The target is a STAS/SEC14 domain-containing protein from Anaerolineae, and the sequence may be one domain of it. The binder is a minibinder of 63 residues. Structures and effects alike were computed with a structure prediction model; nothing here was measured.

Target sequence: MFLEYPLQDPEYYDFGVMRAWLQDKQICYIQTDGCMQRAGVDTWADLVIDTINTWPGNHPIAILQNLTHPDQGFTPYSRSRGMDILAAVPEGRRAFTAIVMRDSFVNRTLGFFINSIRHDDTVVIRIFTDADKALTWLRTQIEEYNRTLA

The site is largely greasy. Its center is a helical stretch running from F105 to S116, with F105, F112 and F113 offering aromatic surface and R108 a positive charge. F74, T75, P76, R79 and M83 line one side, and I117 and R118 continue from the helix into a loop. Target residues named here are all numbered 74 or higher; binder residues stop at 63.

Starting binder: MSLSDNISFEEFKEIMAKVREMVKKEALKELKESGEPDTEESYNKIYGRLSKEAENVFDFVFG

Structure prediction before any mutation:
């Protein structure tokens, strides 16, 4: 069980990609089944980009990605589609992405590198191996942003 | 667009030092759990493989 919270309005796509919502559509949940075929990677990336382009309301973009499937990896192609996702965030728009991966040396090393990069104030990516910590981090980011709007 | 533009040379040095510590720690853990003799040869084989994995992750993030 990834999270104990019920997912709202689940939508299922090809290649085991799924989108749902948490916290009254304040947080988008995206899940993959570890398919690394180009078509599967495209399905995932296109969905995240669509989520960004159609984000409901004016609150910050907040995405929780469940990439914990044992077959989940990373390739040069998946990296390039990840860069397409980053480029899709409108200038000045606040975006927070928590990516949860299974606990492994490779994934801990990936998280260390990603979490060590200085992010601009608008787009922040964090890697976790604990789903509850990822969700807590996202909620904290949303709350901190809302306080700056005071 | 390059993610490496977000890291100073001094930050890079600190990051790589921490990565070497992470590799060492994992290699010692793997050696202990493997049941193999606690020898420099066994350690170096594990360390070498993990170091290569870390290099591949580095290339993925910063390449």
């Amino acid at each position: 069980m990834f999270l104990e919270y019920p997912l709202q309005d689940p939508e299922y796509y090809d290649f085991g990609v799924m989108r749902a919502w948490l916290q009254d559509k304040q947080i988008c949940y995206i899940q993959t089944d570890g398919c690394m075929q180009r078509a599967g990677v495209d399905t995932w990336a296109d969905l995240v980009i669509d989520t960004i382009n159609t984000w409901p309301g004016n609150h910050p973009i907040a995405i929780l990605q469940n990439l914990t499937h044992p077959d989940q990896g990373f390739t040069p192609y998946s990296r390039s589609r990840g860069m397409d996702i980053l480029a899709a965030v409108p200038e000045g728009r606040r975006a927070f992405t928590a990516i949860v991966m299974r606990d492994s040396f490779v994934n801990r090393t990936l998280g260390f590198f990603i979490n060590s990069i200085r992010h601009d104030d608008t787009v922040v990516i964090r890697i976790f191996t604990d789903a509850d910590k990822a969700l807590t981090w996202l909620r904290t980011q949303i709350e901190e942003y809302n306080r700056t709007l005071a | 667009m390059s993610l490496s533009d977000n890291i100073s040379f001094e930050e890079f040095k600190e990051i790589m030092a921490k990565v070497r510590e992470m590799v060492k720690k994992e290699a010692l853990k793997e050696l202990k759990e493997s049941g193999e003799p606690d020898t420099e040869e066994s350690y170096n084989k594990i360390y070498g493989r993990l170091s290569k994995e870390a290099e591949n992750v580095f290339d993925f993030v910063f390449g």

Two binder helices covered this site in the starting model. On the first, I15, K18, V19 and M22 lay against F112 and its neighbors, while E11 and E26 formed salt bridges with R118 and R108. On the second, L50 met F105, V57 and F58 met F113, and F60 reached F74, T75, R79 and L110. The ends added M1 against M83, L3 and N6 against I117, and F62 against F113 and I117. This design was the first running best.

## Mutant 1: E11D/F58T

Both edits were on the helices. E11 held a salt bridge with the target's R118, and F58 lay against F113. Predicted affinity was essentially unchanged, and the running best stayed in place. D11 lost its steady contact, while T58 still touched F113 and the binder's M16 gained contact there. Aspartate is one carbon shorter than glutamate, which may be why it no longer reached R118.

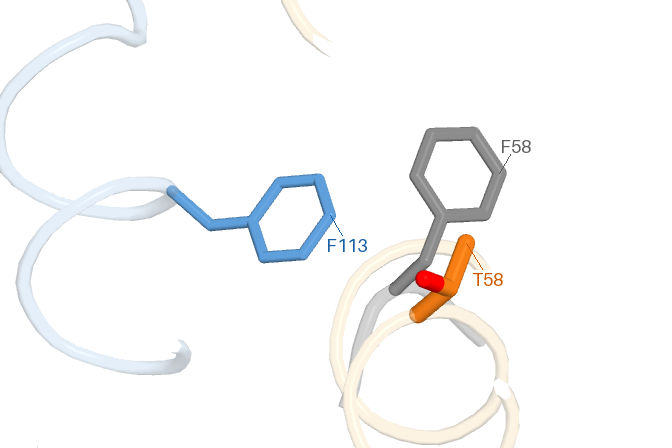
Close-up of F58T beside the target's F113, with the old side chain in gray, the new one in orange and the target in blue. Throughout, dashed lines are the polar contacts of just the one model drawn; the description keeps to bonds found in a majority of the models.

## Mutant 2: L3F/D38L

L3, in the N-terminal loop, rested on the target's I117. D38, in another loop, had no steady contact with the target. By the model, this mutant was about as likely to bind as the running best, which was kept. F3 still met I117 and L38 touched nothing steadily, so the main contacts were little altered. The binder's K29 did come close to R108, a pairing of like charges that would not be expected to help.

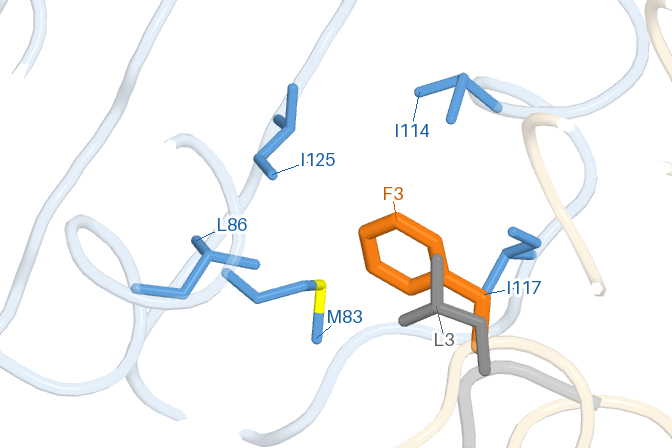
Close-up of L3F with the target's M83, L86, I114, I117 and I125.

## Mutant 3: E26D/L50N/F60M

These edits fell on three contact residues: E26, against F105 and bridged to R108; L50, against F105; and F60, which covered F74, T75, R79 and L110 and whose backbone hydrogen-bonded to R79. Predicted affinity decreased sharply, and none of the edits was carried forward. D26 kept its salt bridge and N50 its contact with F105, but M60 kept only F74 and the backbone bond. A polar amide is a poor match for an aromatic ring, so L50N may have contributed; the three effects cannot be separated.

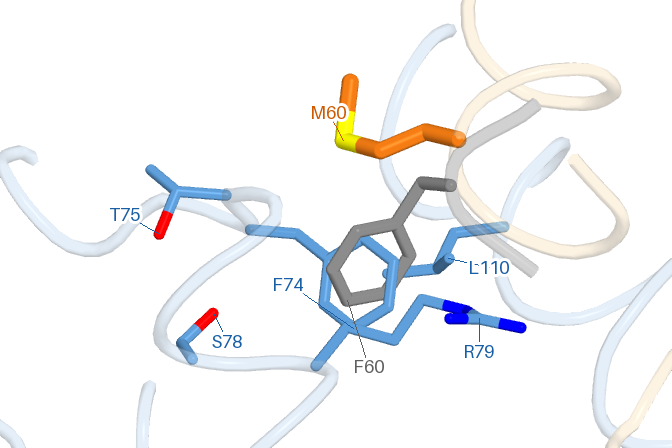
Close-up of F60M with the target's F74, T75, S78, R79 and L110.

## Mutant 4: D5K/I7V/G63N

All three edits were near the chain ends. D5 had no steady contact, I7 only grazed I117 and R118, and G63 only grazed R79. The model saw no real change in the likelihood of binding, and the running best stood. K5 and V7 made no steady contact, and N63 still brushed R79. With so little contact to lose, a flat result is plausible.

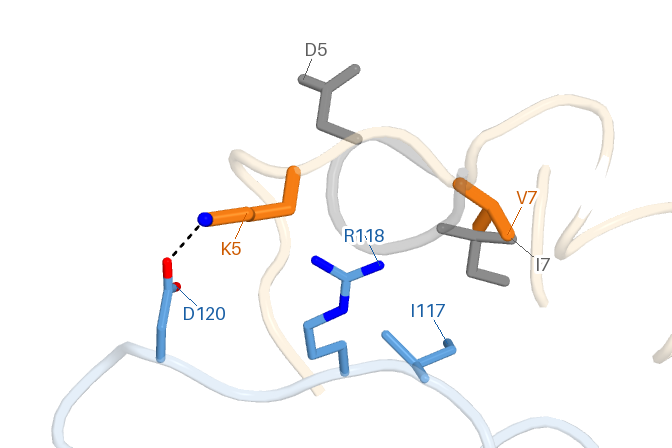
Close-up of I7V and D5K near the target's I117, R118 and D120.

## Mutant 5: M1S/L3F/V57L

M1 sat on the target's M83, L3 on I117, and V57, in the second helix, on T109, L110 and F113. Predicted affinity increased, and this mutant became the running best, with all three edits carried forward. S1 nearly lost M83, but F3 now covered R79, M83 and I117. L57 touched V106, T109 and F113, and the binder's V23 gained F105. The larger hydrophobic side chains at 3 and 57 may suit this greasy surface, though no single edit can be given the credit.

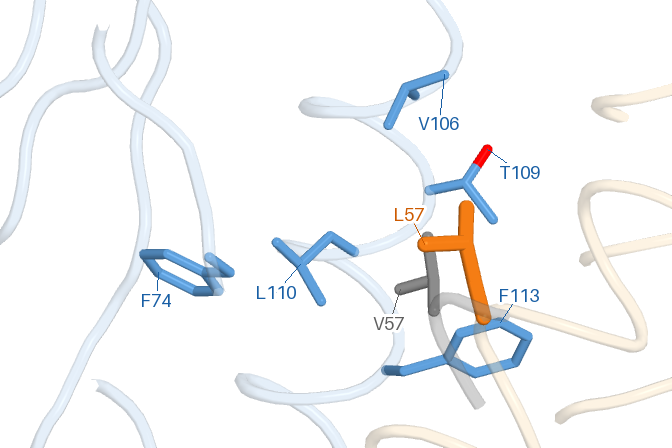
Close-up of V57L with the target's F74, V106, T109, L110 and F113.

## Mutant 6: L50K/A54N

Both edits were on the second helix, where L50 lay against F105 and A54 made slight contact with T109 and F113. The mutant was far less likely to bind, by the model, and was set aside. K50 and N54 both touched F105, yet contacts elsewhere disappeared: V23 with F105, E53 with V106, and F60 with L110. Placing a charge and a polar amide beside an aromatic ring probably weakened the hydrophobic fit.

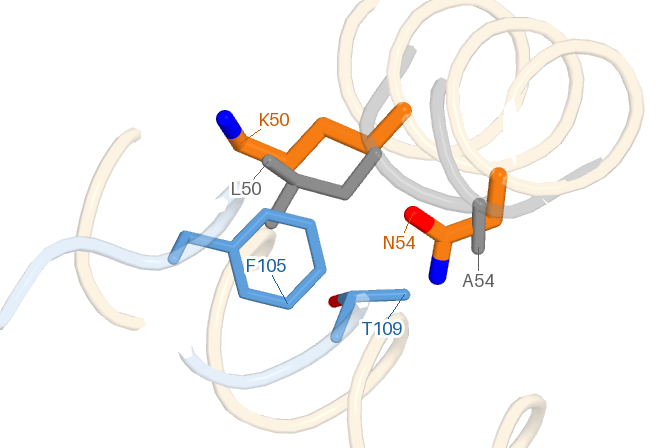
Close-up of A54N and L50K with the target's F105 and T109.

## Mutant 7: K18T/F60L

K18, on the first helix, lay along the target's F112. F60 touched F74, T75, P76, R79 and L110, and its backbone hydrogen-bonded to R79. This mutant was more likely to bind, by the model, so both edits joined the running best. T18 still met F112. L60 kept F74, T75, P76 and the backbone bond, but gave up its packing against R79 and L110. K18's charge had no evident partner on the target, so removing it may have cost little; which edit brought the gain is unresolved.

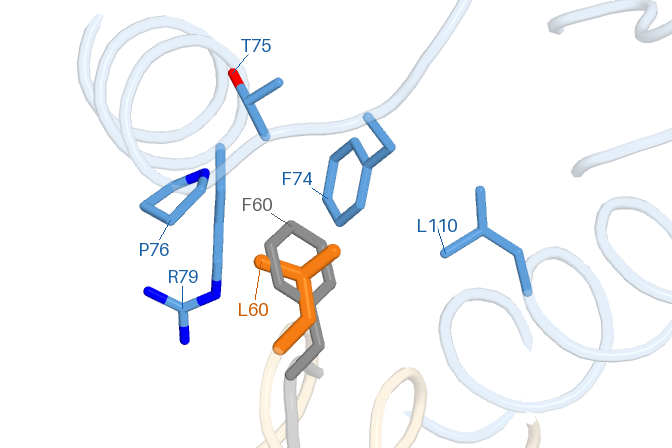
Close-up of F60L with the target's F74, T75, P76, R79 and L110.

## Mutant 8: E26L/L50F/E53L

E26 touched F105 and bridged to R108, L50 lay against F105, and E53 made light contact with F105 and V106. Predicted affinity dropped steeply, leaving the running best as it was. The model no longer settled on a dependable placement, so new contacts could not be read. E26L removes the negative charge that faced R108, one possible cause among three edits.

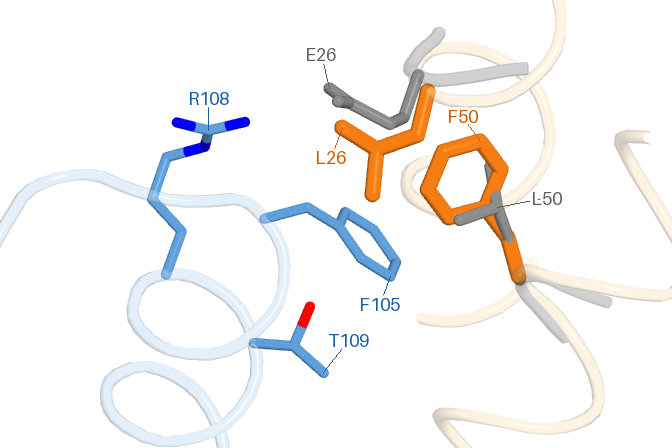
Close-up of E26L and L50F, laid onto the earlier design's pose, with the target's F105, R108 and T109.

## Mutant 9: S8R/V23L/L50Q

S8, in the N-terminal loop, just touched the target's R118, while V23 and L50, on separate helices, both met F105. The model rated this mutant far less likely to bind, and its edits were dropped. Again the predicted placement was too uncertain to give contacts. S8R would bring a positive charge toward R118, and L50Q would put a polar group at F105; either may have hurt.

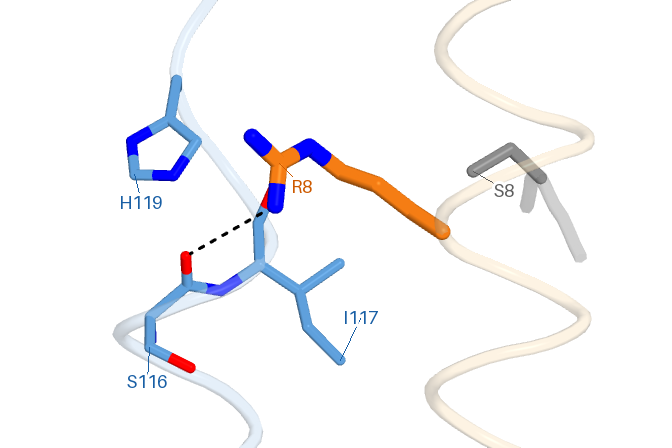
Close-up of S8R with the target's S116, I117 and H119.

## Mutant 10: E53W/V61L/F62Y

E53 lightly touched F105 and V106. V61 met F113, I114 and I117, with a backbone hydrogen bond to R79, and F62 met F113 and I117. A large fall in predicted affinity followed, and the running best was retained. Yet W53 sat more fully on F105 and V106, L61 gained F74 and L110 while losing I117, and the Y62 side chain hydrogen-bonded to the backbone of F113. The only loss elsewhere was L57's contact with V106, so the contacts do not explain the size of the fall.

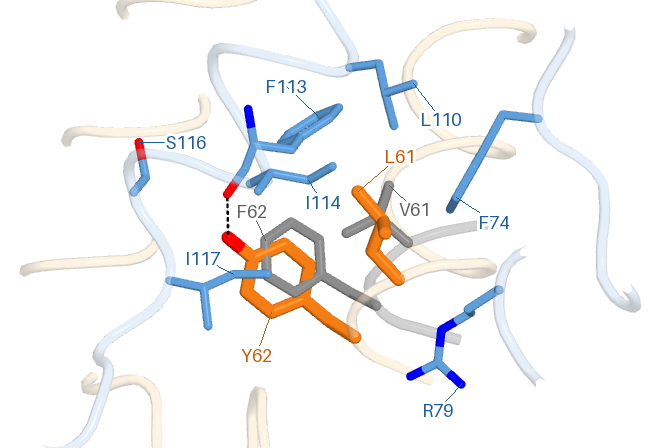
Close-up of V61L and F62Y with the target's F74, R79, L110, F113, I114, S116 and I117.

## Mutant 11: E11K/N56Y

E11 met the target's R118 through packing and a salt bridge; N56, on the second helix, had no steady contact. Predicted affinity held level, and neither edit was adopted. K11 lost the bridge and only grazed S116, while Y56 just reached P76. Reversing the charge at 11 would be expected to disfavor R118, so the model may give that bridge little weight.

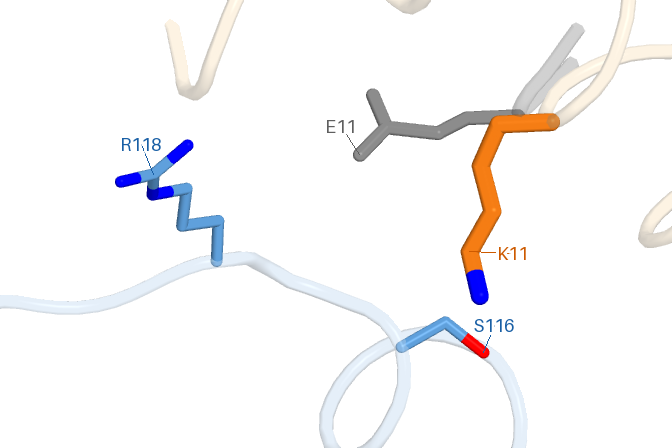
Close-up of E11K with the target's S116 and R118.

## Mutant 12: M22T/L60V

M22 lay against R108, T109 and F112, and L60 against F74, T75 and P76, with its backbone bonded to R79. By the model, binding became much less likely, and the running best did not change. T22 moved its contact to F105, whereas V60 kept every contact listed for L60. Valine is smaller than leucine and may fill this spot less well, but the contacts do not account for so large a drop.

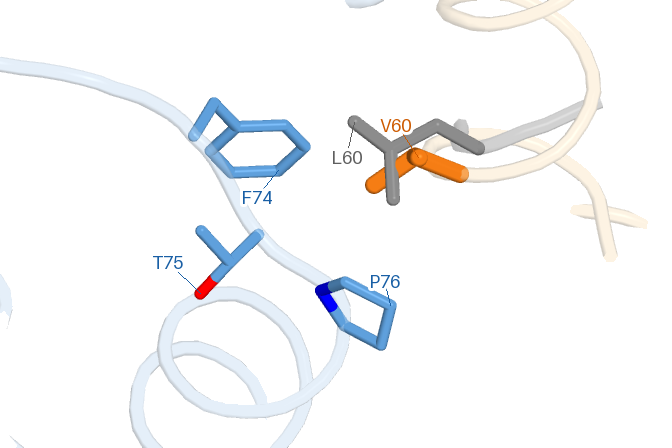
Close-up of L60V with the target's F74, T75 and P76.

## Mutant 13: I15V/F62H

I15 touched F112, F113 and S116 from the first helix, and F62 touched F113 and I117 near the C-terminus. Predicted affinity decreased, and both edits were left behind. V15 lost S116, and H62 lost F113. Histidine is more polar than phenylalanine, which may suit this greasy patch less well.

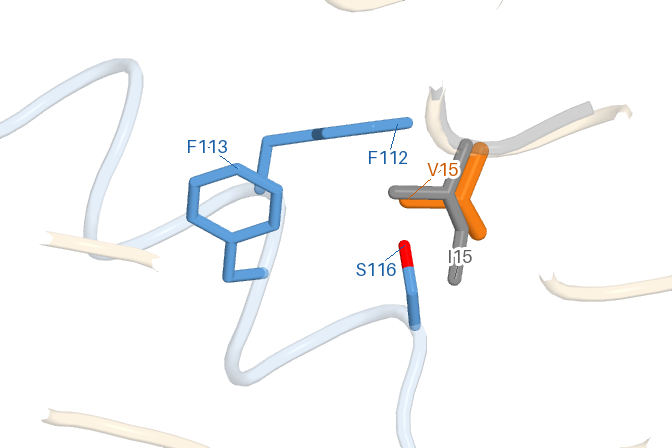
Close-up of I15V with the target's F112, F113 and S116.

## Mutant 14: I15V/E26K

I15 was edited from the same contacts as before, this time alongside E26, which met F105 and bridged to R108. The mutant was less likely to bind, by the model, and the running best was kept. V15 again lost S116. K26 still touched F105 but had no salt bridge, and N6 formed a backbone-to-backbone hydrogen bond with R118. Lysine and R108 carry like charges, a plausible part of the decline.

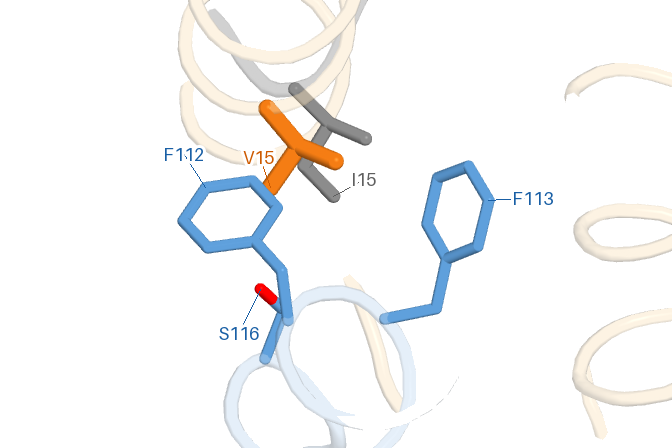
Close-up of I15V, from the mutant that also carried E26K, with the target's F112, F113 and S116.

## Mutant 15: L50I/L57F

Both leucines were on the second helix: L50 met F105, and L57 met V106, T109 and F113. Predicted affinity fell heavily, and neither edit was kept. The model gave no reliable placement from which to read new contacts. The larger ring of F57 may not fit where leucine did, but L50I could equally be responsible.

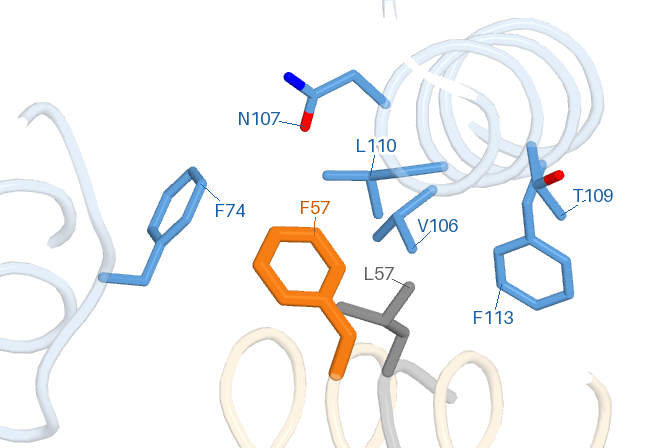
Close-up of L57F with the target's F74, V106, N107, T109, L110 and F113.

## Mutant 16: N6F/V61L/F62Y

N6 had a backbone hydrogen bond to R118. V61 touched F113, I114 and I117 and bonded through its backbone to R79; F62 touched F113 and I117. The model predicted weaker binding, so the running best remained. F6 lost its bond and only skimmed R118. L61 exchanged I117 for F74, and the Y62 side chain again hydrogen-bonded to F113's backbone. The lost bond at 6 may have mattered, but the edits cannot be told apart.

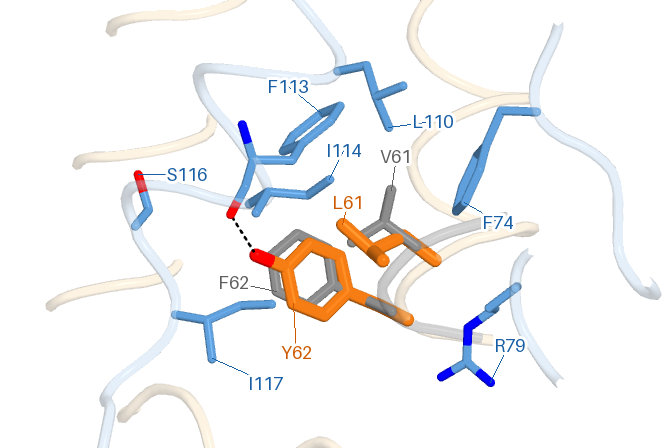
Close-up of V61L and F62Y, from the mutant that also carried N6F, with the target's F74, R79, L110, F113, I114, S116 and I117.

## Mutant 17: V19S/M22A

V19 met F112 and F113, and M22 met R108, T109 and F112, all from the first helix. The predicted likelihood of binding was much the same, and the running best was not replaced. S19 kept F113 but lost F112, and A22 only brushed F105. The neighboring hydrophobic contacts may compensate for these smaller side chains.

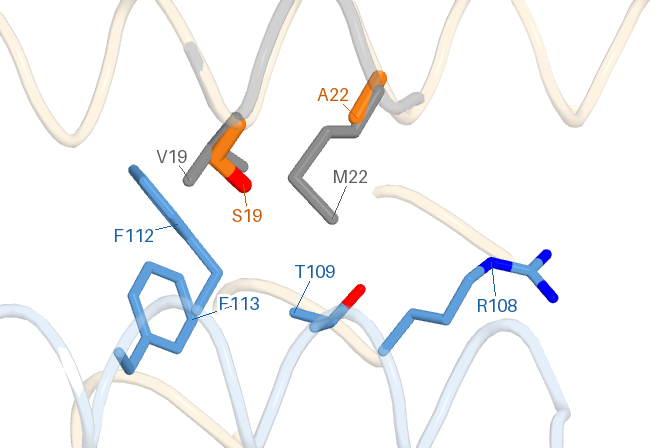
Close-up of M22A and V19S with the target's R108, T109, F112 and F113.

## The final design

The overall best was the design from mutant 7, which carries M1S/L3F/K18T/V57L/F60L relative to the start. Its predicted affinity was higher than the starting design's, and its modelled interface was confident.

Final binder: SSFSDNISFEEFKEIMATVREMVKKEALKELKESGEPDTEESYNKIYGRLSKEAENLFDLVFG

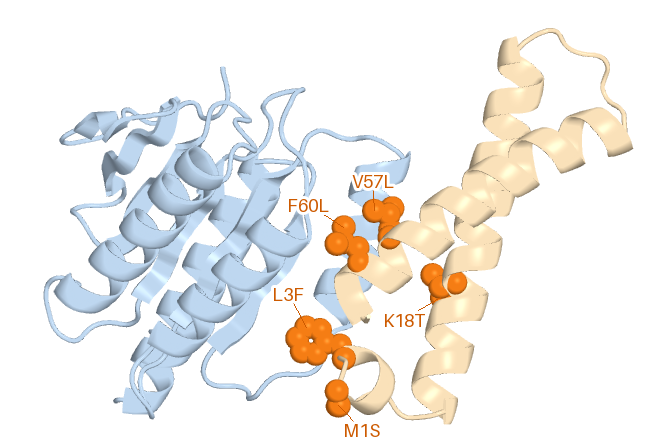
The whole final complex, with the target in pale blue, the binder in pale orange and the side chains that differ from the start as orange spheres.

## What this target wants from a binder

The predictions favor a hydrophobic face on two helices, set against F105, F112 and F113. Position 50 looks the most demanding: asparagine, lysine, phenylalanine, glutamine and isoleucine each appeared in a mutant that fell sharply, so leucine is the choice to keep, though none was tested alone. Leucine also suits 57 and 60. It arrived at both in improved mutants, while phenylalanine at 57, and methionine or valine at 60, came with large declines in company.

Isoleucine at 15 and phenylalanine at 62 are best kept. Both mutants with I15V declined, as did all three that replaced F62, always alongside other edits. Position 26 favors glutamate, which can touch F105 and pair with R108. Phenylalanine at 3 and threonine at 18 belong to the final design, but their separate value is unproven.

Other places are more forgiving. The salt bridge from 11 to R118 could be lost, and 19, 22 and 58 could be trimmed in certain combinations, with little predicted effect. What to avoid is polar or charged side chains at 50, positive charge at 26 facing R108, and the assumption that more contacts mean stronger binding: W53, L61 and Y62 together gained contacts, yet predicted affinity fell.